Nanobody variants against a HicB family antitoxin

The target was a type II toxin-antitoxin system HicB family antitoxin from Roseiconus nitratireducens.

Target sequence: MRRHVFQALLTPDEECGGYTICALHYPGVVSEGETLEEAKEGISEAFLAMLESRVAHGESMMYSDLPVVEQEENSRVIRIVVDG

Starting nanobody, numbered sequentially along the chain: EVQLVESGGGLVQPGGSLRLSCAASGRTFNIVLMAWFRQAPGQEREFVAGIIVNSPYVLYADSVRGRFTNSRDNSKNTLYLQMNSLRAEDTAVYYCAAAEDGEERSISKAEDYDYWGQGTLVTVSS

A model of the two together, with the target as the first chain:
Amino acid sequence: MRRHVFQALLTPDEECGGYTICALHYPGVVSEGETLEEAKEGISEAFLAMLESRVAHGESMMYSDLPVVEQEENSRVIRIVVDG
Amino acid sequence: EVQLVESGGGLVQPGGSLRLSCAASGRTFNIVLMAWFRQAPGQEREFVAGIIVNSPYVLYADSVRGRFTNSRDNSKNTLYLQMNSLRAEDTAVYYCAAAEDGEERSISKAEDYDYWGQGTLVTVSS
């Protein structure tokens, strides 16, 4: 069992409820959920899938320079711990 | 130990522009958020704009969206706030703040920030 720790950006959807979540330093690792717990589970699963894909294909795990992206003021940075 | 030093404040006419700078020094490797807050006389301190360090994400209060641009020089520990189309309501002391990594950080909540500069005064007056 391998433990991974990463930061995620969590954004509540105040209109419809629920959350979107993305890994801060791993572009393309995103998820969503109706509850905070569901969003955390989703991003954990997406993170592990990304790791398996990058190891299998030899891809870099570093994010590249990306265009500036505006985010909602109600967003939060949270720490995610994943056992994989 | 992180020190933040703001500069660039001053007096400007409505419709004018100013650029604020916040230089960070010390043990900055653990900083994950940097932001600008402002406080006008008789009001509570409010979030203006923020960035998530080492990411493309920037955030703005609705009152400044489209007029202010927040940016950071990747080769320097300096946060910039370009303020355009300034209005009298933008008059305030502007504070730079920074937060270390933690279990959870709300980007717009001042109480989640660990380090603060002393502020720089922006006055918008005809």

The structures and outcomes that follow were computed rather than measured, and remain plausible but untested predictions.

We begin with a variant that put lysine in place of the nanobody's Asn54, in CDR2, and arginine in place of Ile107, in CDR3. Asn54 made a backbone hydrogen bond to the target's His25, while Ile107 paired backbones with the target's Ser75 and lay against Val77. Together the changes were expected to make little difference, so the starting design remained the running best. Lys54 kept the backbone bond, and Arg107 hydrogen-bonded to the target's Gln71 and Ser75, perhaps offsetting the lost contact with Val77.

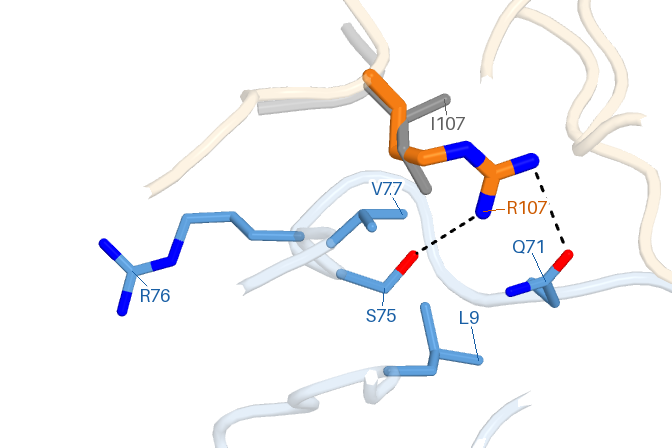
Arginine in place of Ile107 near the target's Gln71, Ser75 and Val77, with the old side chain gray, the new one orange and target residues blue. Dashes in these pictures mark polar contacts in a single prediction; only those that persist from model to model count as bonds in the text.

Next came aspartate in place of Tyr57 and glutamine in place of Glu103. Tyr57, in CDR2, rested on the target's Leu9, Leu24, Val69 and Gln71, and Glu103, in CDR3, paired backbones with the target's Arg79. This combination was expected to hurt, and was dropped. The model could no longer place the nanobody reliably. A charge in that largely hydrophobic patch was the likelier cause, though neither change was tried alone.

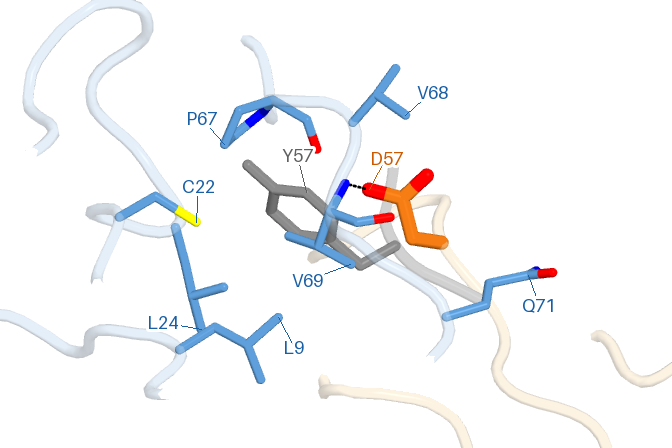
Aspartate in place of Tyr57, with the target's Leu9, Leu24, Val69 and Gln71.

Leucine then went in place of Ile107, the neighbor of the target's Ser75 and Val77. It was expected neither to help nor to hurt. Leu107 only grazed those residues, which suggested that isoleucine's close fit was dispensable.

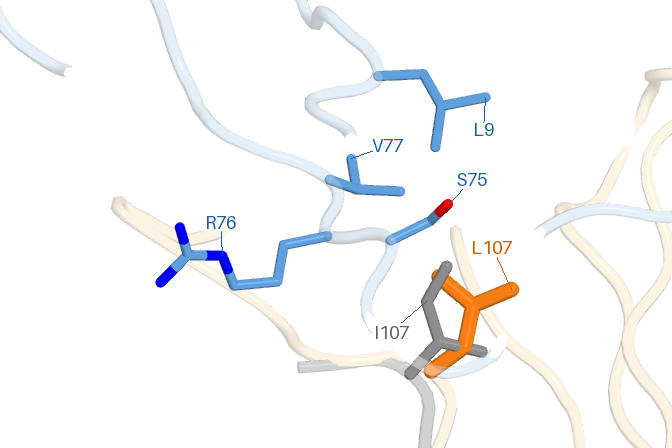
Leucine in place of Ile107, beside the target's Ser75 and Val77.

Within CDR2, another variant had asparagine in place of Ser55 and leucine in place of Val58. Ser55 merely brushed the target's Leu24 and Tyr63. Val58 touched the target's Val68 and Glu70 and paired backbones with Val69 and Gln71. No real effect was expected. Asn55 settled against Leu24 and Tyr63, with a backbone hydrogen bond to the latter, and Leu58 kept the pairing but lost Glu70. Gains and losses may have cancelled.

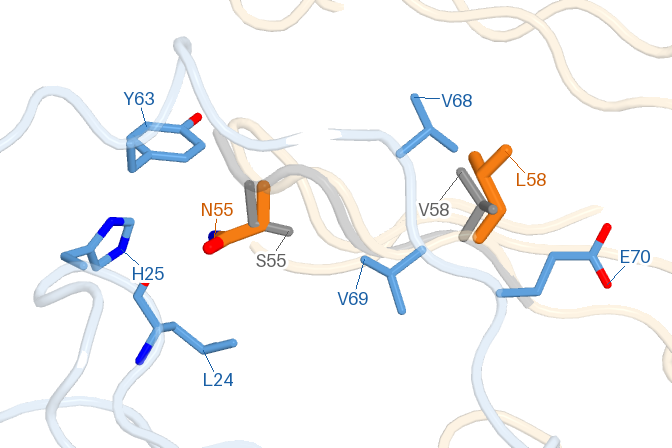
Asparagine in place of Ser55 and leucine in place of Val58, near the target's Leu24, Tyr63, Val68 and Glu70.

Leucine in place of Val58 was also combined with aspartate in place of Ser55, starting from those same contacts. The expected result was about level with the running best. Leu58 behaved as before, while Asp55 hydrogen-bonded to the target's His25 and Tyr63. Such bonds may barely repay the cost of taking a carboxylate out of water.

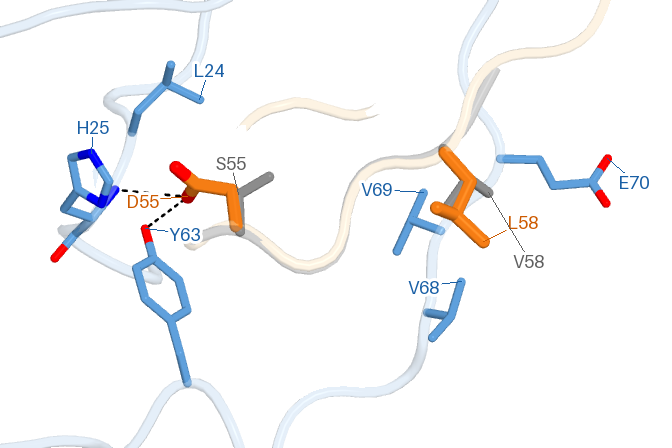
Aspartate in place of Ser55 and leucine in place of Val58, near the target's His25, Tyr63 and Val68.

Alanine in place of Ser55 removed the hydroxyl at the fringe of the target's Leu24 and Tyr63. This was expected to be neutral. Ala55 sat just as loosely, so the hydroxyl had probably contributed little here.

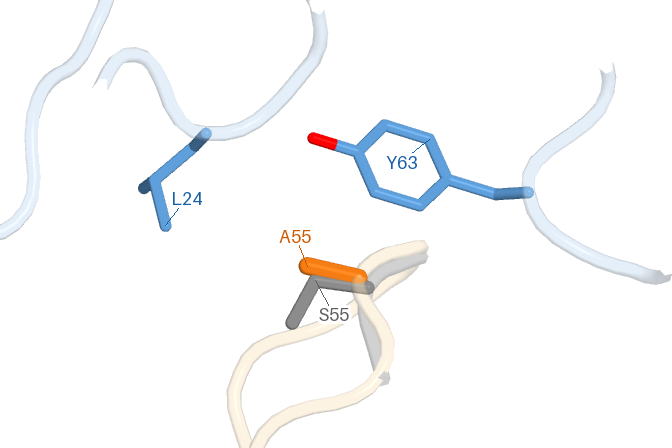
Alanine in place of Ser55, near the target's Leu24 and Tyr63.

Further along CDR2, histidine went in place of Leu59, which leaned on the target's Gln71. Neither gain nor loss was expected. His59 kept that contact and hydrogen-bonded to the backbone of the target's Gln71 and Glu72, but the nanobody's Ile107 lost touch with the target's Val77, possibly an even trade.

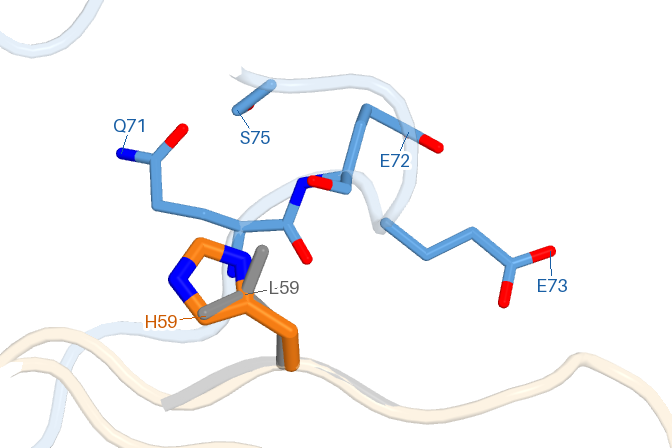
Histidine in place of Leu59, beside the target's Gln71 and Glu72.

In CDR3, a variant carried serine in place of Glu103, the backbone partner of the target's Arg79, and glycine in place of Ser106, which only skimmed the target's Ser75 and Arg76. The pair was expected to change little. Ser103 kept the pairing and Gly106 stayed peripheral, so neither original side chain seemed essential.

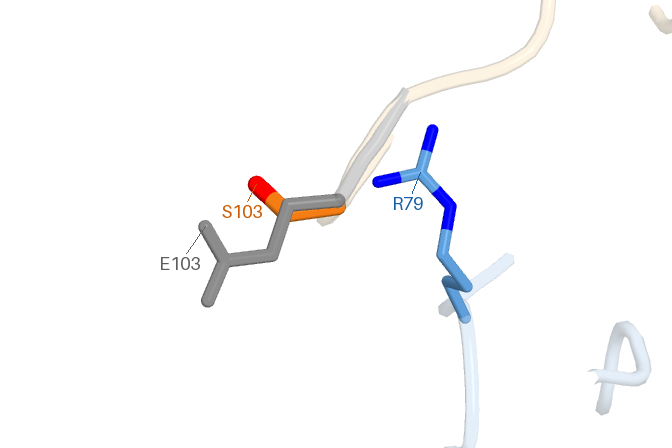
Serine in place of Glu103, beside the target's Arg79.

Glycine in place of Asn54 came next, with asparagine in place of Asp101. Asn54 had its backbone bond to the target's His25. Asp101, in CDR3, touched and hydrogen-bonded to the target's Gln7 and formed a salt bridge with Arg79. The variant was expected to fare much like the running best. Gly54 hardly reached His25, and Asn101 simply rested against Gln7. The lost polar bonds were apparently worth little, perhaps because water could replace them.

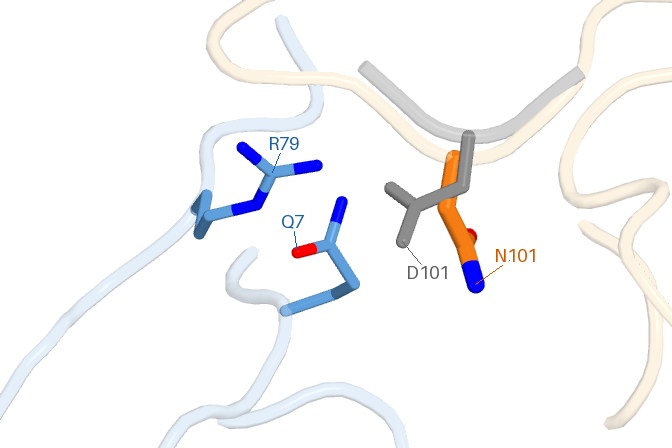
Asparagine in place of Asp101, with the target's Gln7 and Arg79.

Asparagine in place of Asp101 was then paired with isoleucine in place of Val58, altering the residues facing the target's Gln7 and Arg79 and its Val68 to Gln71 stretch. The expected effect was negligible. Ile58 kept the backbone pairing but lost the target's Glu70. Asn101 gave up the salt bridge to Arg79, and the nanobody's Glu103 took it over, which may have compensated.

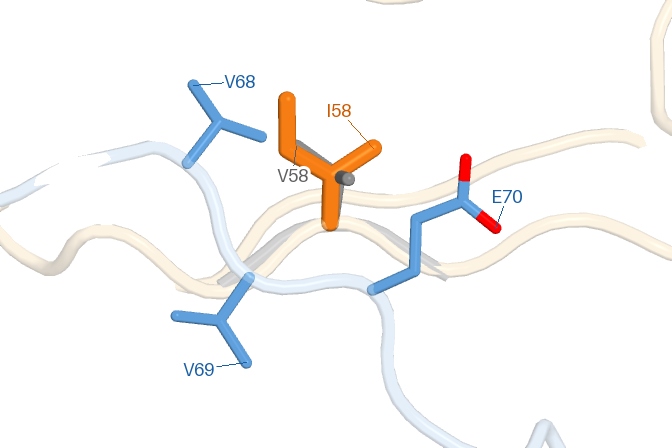
Isoleucine in place of Val58, along the target's Val68, Val69 and Glu70.

Leucine went in place of Pro56, a CDR2 residue that touched the target's Leu66 and Val69 and paired backbones with Val69. It was expected to leave matters about the same. Leu56 kept the pairing and Leu66, and exchanged side-chain contact with Val69 for the target's Tyr63, plausibly an equivalent hydrophobic fit.

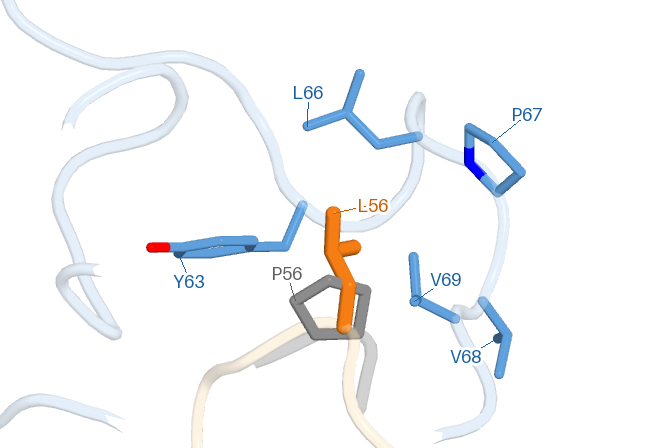
Leucine in place of Pro56, near the target's Tyr63, Leu66 and Val69.

With methionine in place of Glu103, attention returned to the backbone partner of the target's Arg79. No appreciable shift was expected. Met103 kept the pairing and lay along the arginine, which again suggested that the backbone mattered more than the side chain here.

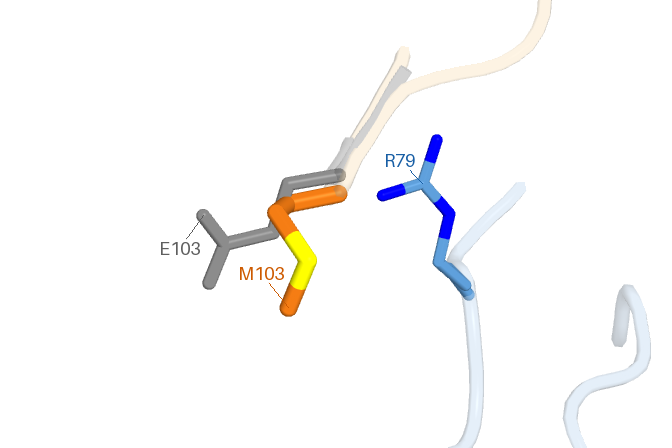
Methionine in place of Glu103, beside the target's Arg79.

Another variant put phenylalanine in place of Val58 and arginine in place of Glu104. Val58 lay along the target's Val68 to Gln71, while Glu104, in CDR3, touched the target's Arg76 and Ile78 and formed a salt bridge with Arg76. These changes were expected to hurt, and were set aside. No dependable bound arrangement emerged. Arg104 would have faced a like charge, and a ring at 58 may have been too bulky where leucine and isoleucine fitted. Either could have been responsible.

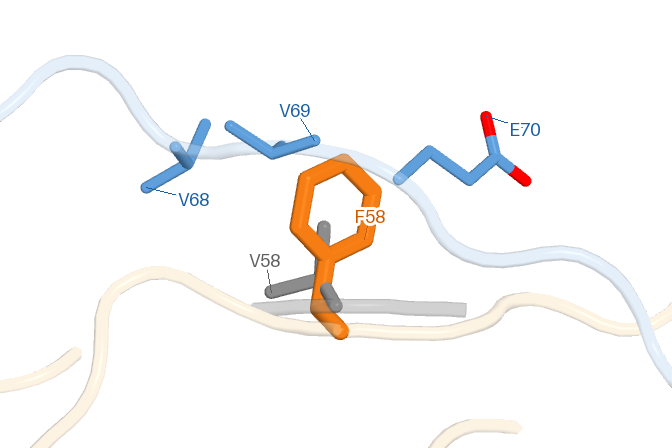
Phenylalanine in place of Val58, with the target's Val68, Val69 and Glu70.

Then came isoleucine in place of Val32 and alanine in place of Asp101. Val32, in CDR1, scarcely reached the target's Gln7, whereas Asp101 bonded to both Gln7 and Arg79. The pair was expected to help, and became the running best. Ile32 reached the target's Leu24, Ala101 stayed against Gln7, and the nanobody's Glu103 picked up the salt bridge with Arg79. Added hydrophobic contact and one less charge to bury were both plausible reasons, but their shares could not be separated.

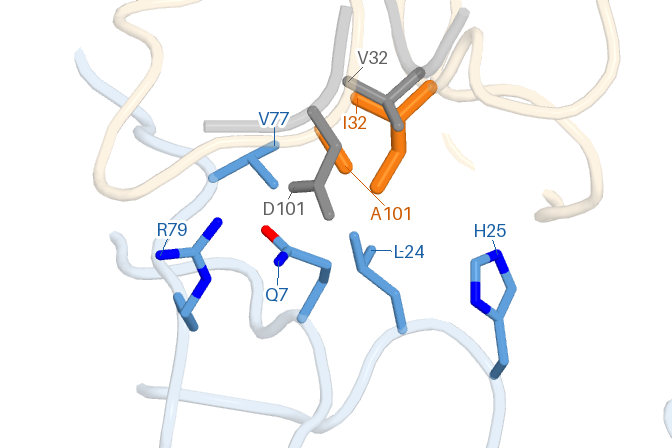
Isoleucine in place of Val32 and alanine in place of Asp101, near the target's Gln7, Leu24 and Arg79.

On that background, valine went in place of Ile107, the backbone partner of the target's Ser75. This change was expected to help on its own, and was carried forward. Val107 kept the pairing and its contact with Ser75, while the nanobody's Leu33 now met the target's Val77. A shorter side chain, still branched near the backbone as strands prefer, may have let its neighbors settle closer.

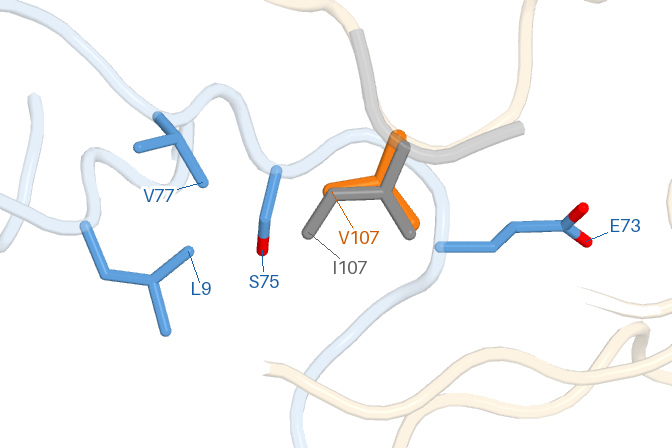
Valine in place of Ile107, near the target's Ser75 and Val77.

To this were added isoleucine in place of Tyr57 and isoleucine in place of Arg105. Tyr57 by then touched the target's Leu9, Cys22, Leu24, Val69 and Gln71, and Arg105, in CDR3, paired backbones with the target's Val77. Together they were expected to help, giving a new running best. Ile57 retained only Leu24 and Gln71, while Ile105 kept the pairing and added side-chain contact with Val77. The nanobody's Ile32 also gained the target's Gln7 and His25, and its Ser55 bonded to the backbone of Leu24. Compact hydrophobic side chains may have allowed a snugger fit, though neither change was isolated.

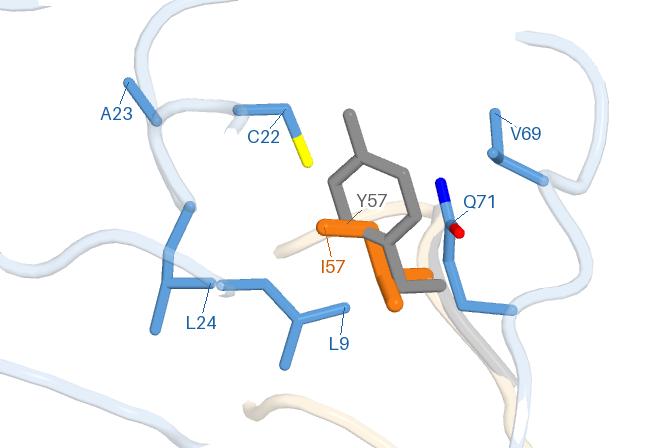
Isoleucine in place of Tyr57, with the target's Leu9, Cys22, Leu24, Val69 and Gln71.

A further variant had phenylalanine in place of Ile32, which touched the target's Gln7, Leu24 and His25, and alanine in place of Val107, which lay against the target's Ser75. This was expected to hurt badly, and the running best stood. Phe32 lost Leu24, Ala107 kept only its backbone pairing, and the nanobody's Ile105 lost side-chain contact with the target's Val77. The ring may have been too large, the alanine too small, or both.

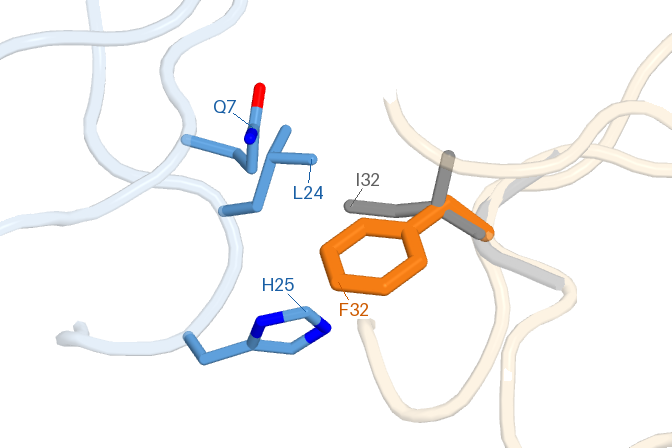
Phenylalanine in place of Ile32, near the target's Gln7, Leu24 and His25.

The best design overall therefore carried Ile32, Ile57, Ala101, Ile105 and Val107. It was expected to do far better than the starting nanobody, and its interface was modelled with confidence.

Final nanobody: EVQLVESGGGLVQPGGSLRLSCAASGRTFNIILMAWFRQAPGQEREFVAGIIVNSPIVLYADSVRGRFTNSRDNSKNTLYLQMNSLRAEDTAVYYCAAAEAGEEISVSKAEDYDYWGQGTLVTVSS

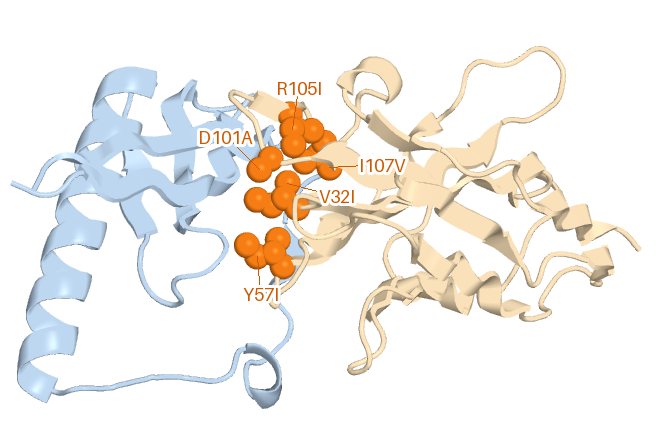
The whole final complex, with the target pale blue, the nanobody pale orange and the side chains that differ from the start as orange spheres.

For this target, the predictions favored backbone pairing along two stretches: nanobody positions 56 and 58 with the target's Val69 and Gln71, and positions 103, 105 and 107 with its Arg79, Val77 and Ser75. Around that scaffold they favored medium-sized, branched hydrophobic side chains, with isoleucine at 32 and 57 against the target's Leu24, isoleucine at 105 against Val77, and valine at 107. Position 58 accepted valine, leucine or isoleucine, and alanine sufficed at 101. The favored design also matched charges, with the nanobody's Glu103 and Glu104 facing the target's Arg79 and Arg76, and its framework Arg65 facing Glu70. Positions 54, 55, 59 and 103 were tolerant, and extra hydrogen bonds at 55 or 59 brought no predicted gain. The changes to avoid, each seen only as part of a pair, were aspartate at 57, phenylalanine at 32 or 58, arginine at 104 and alanine at 107.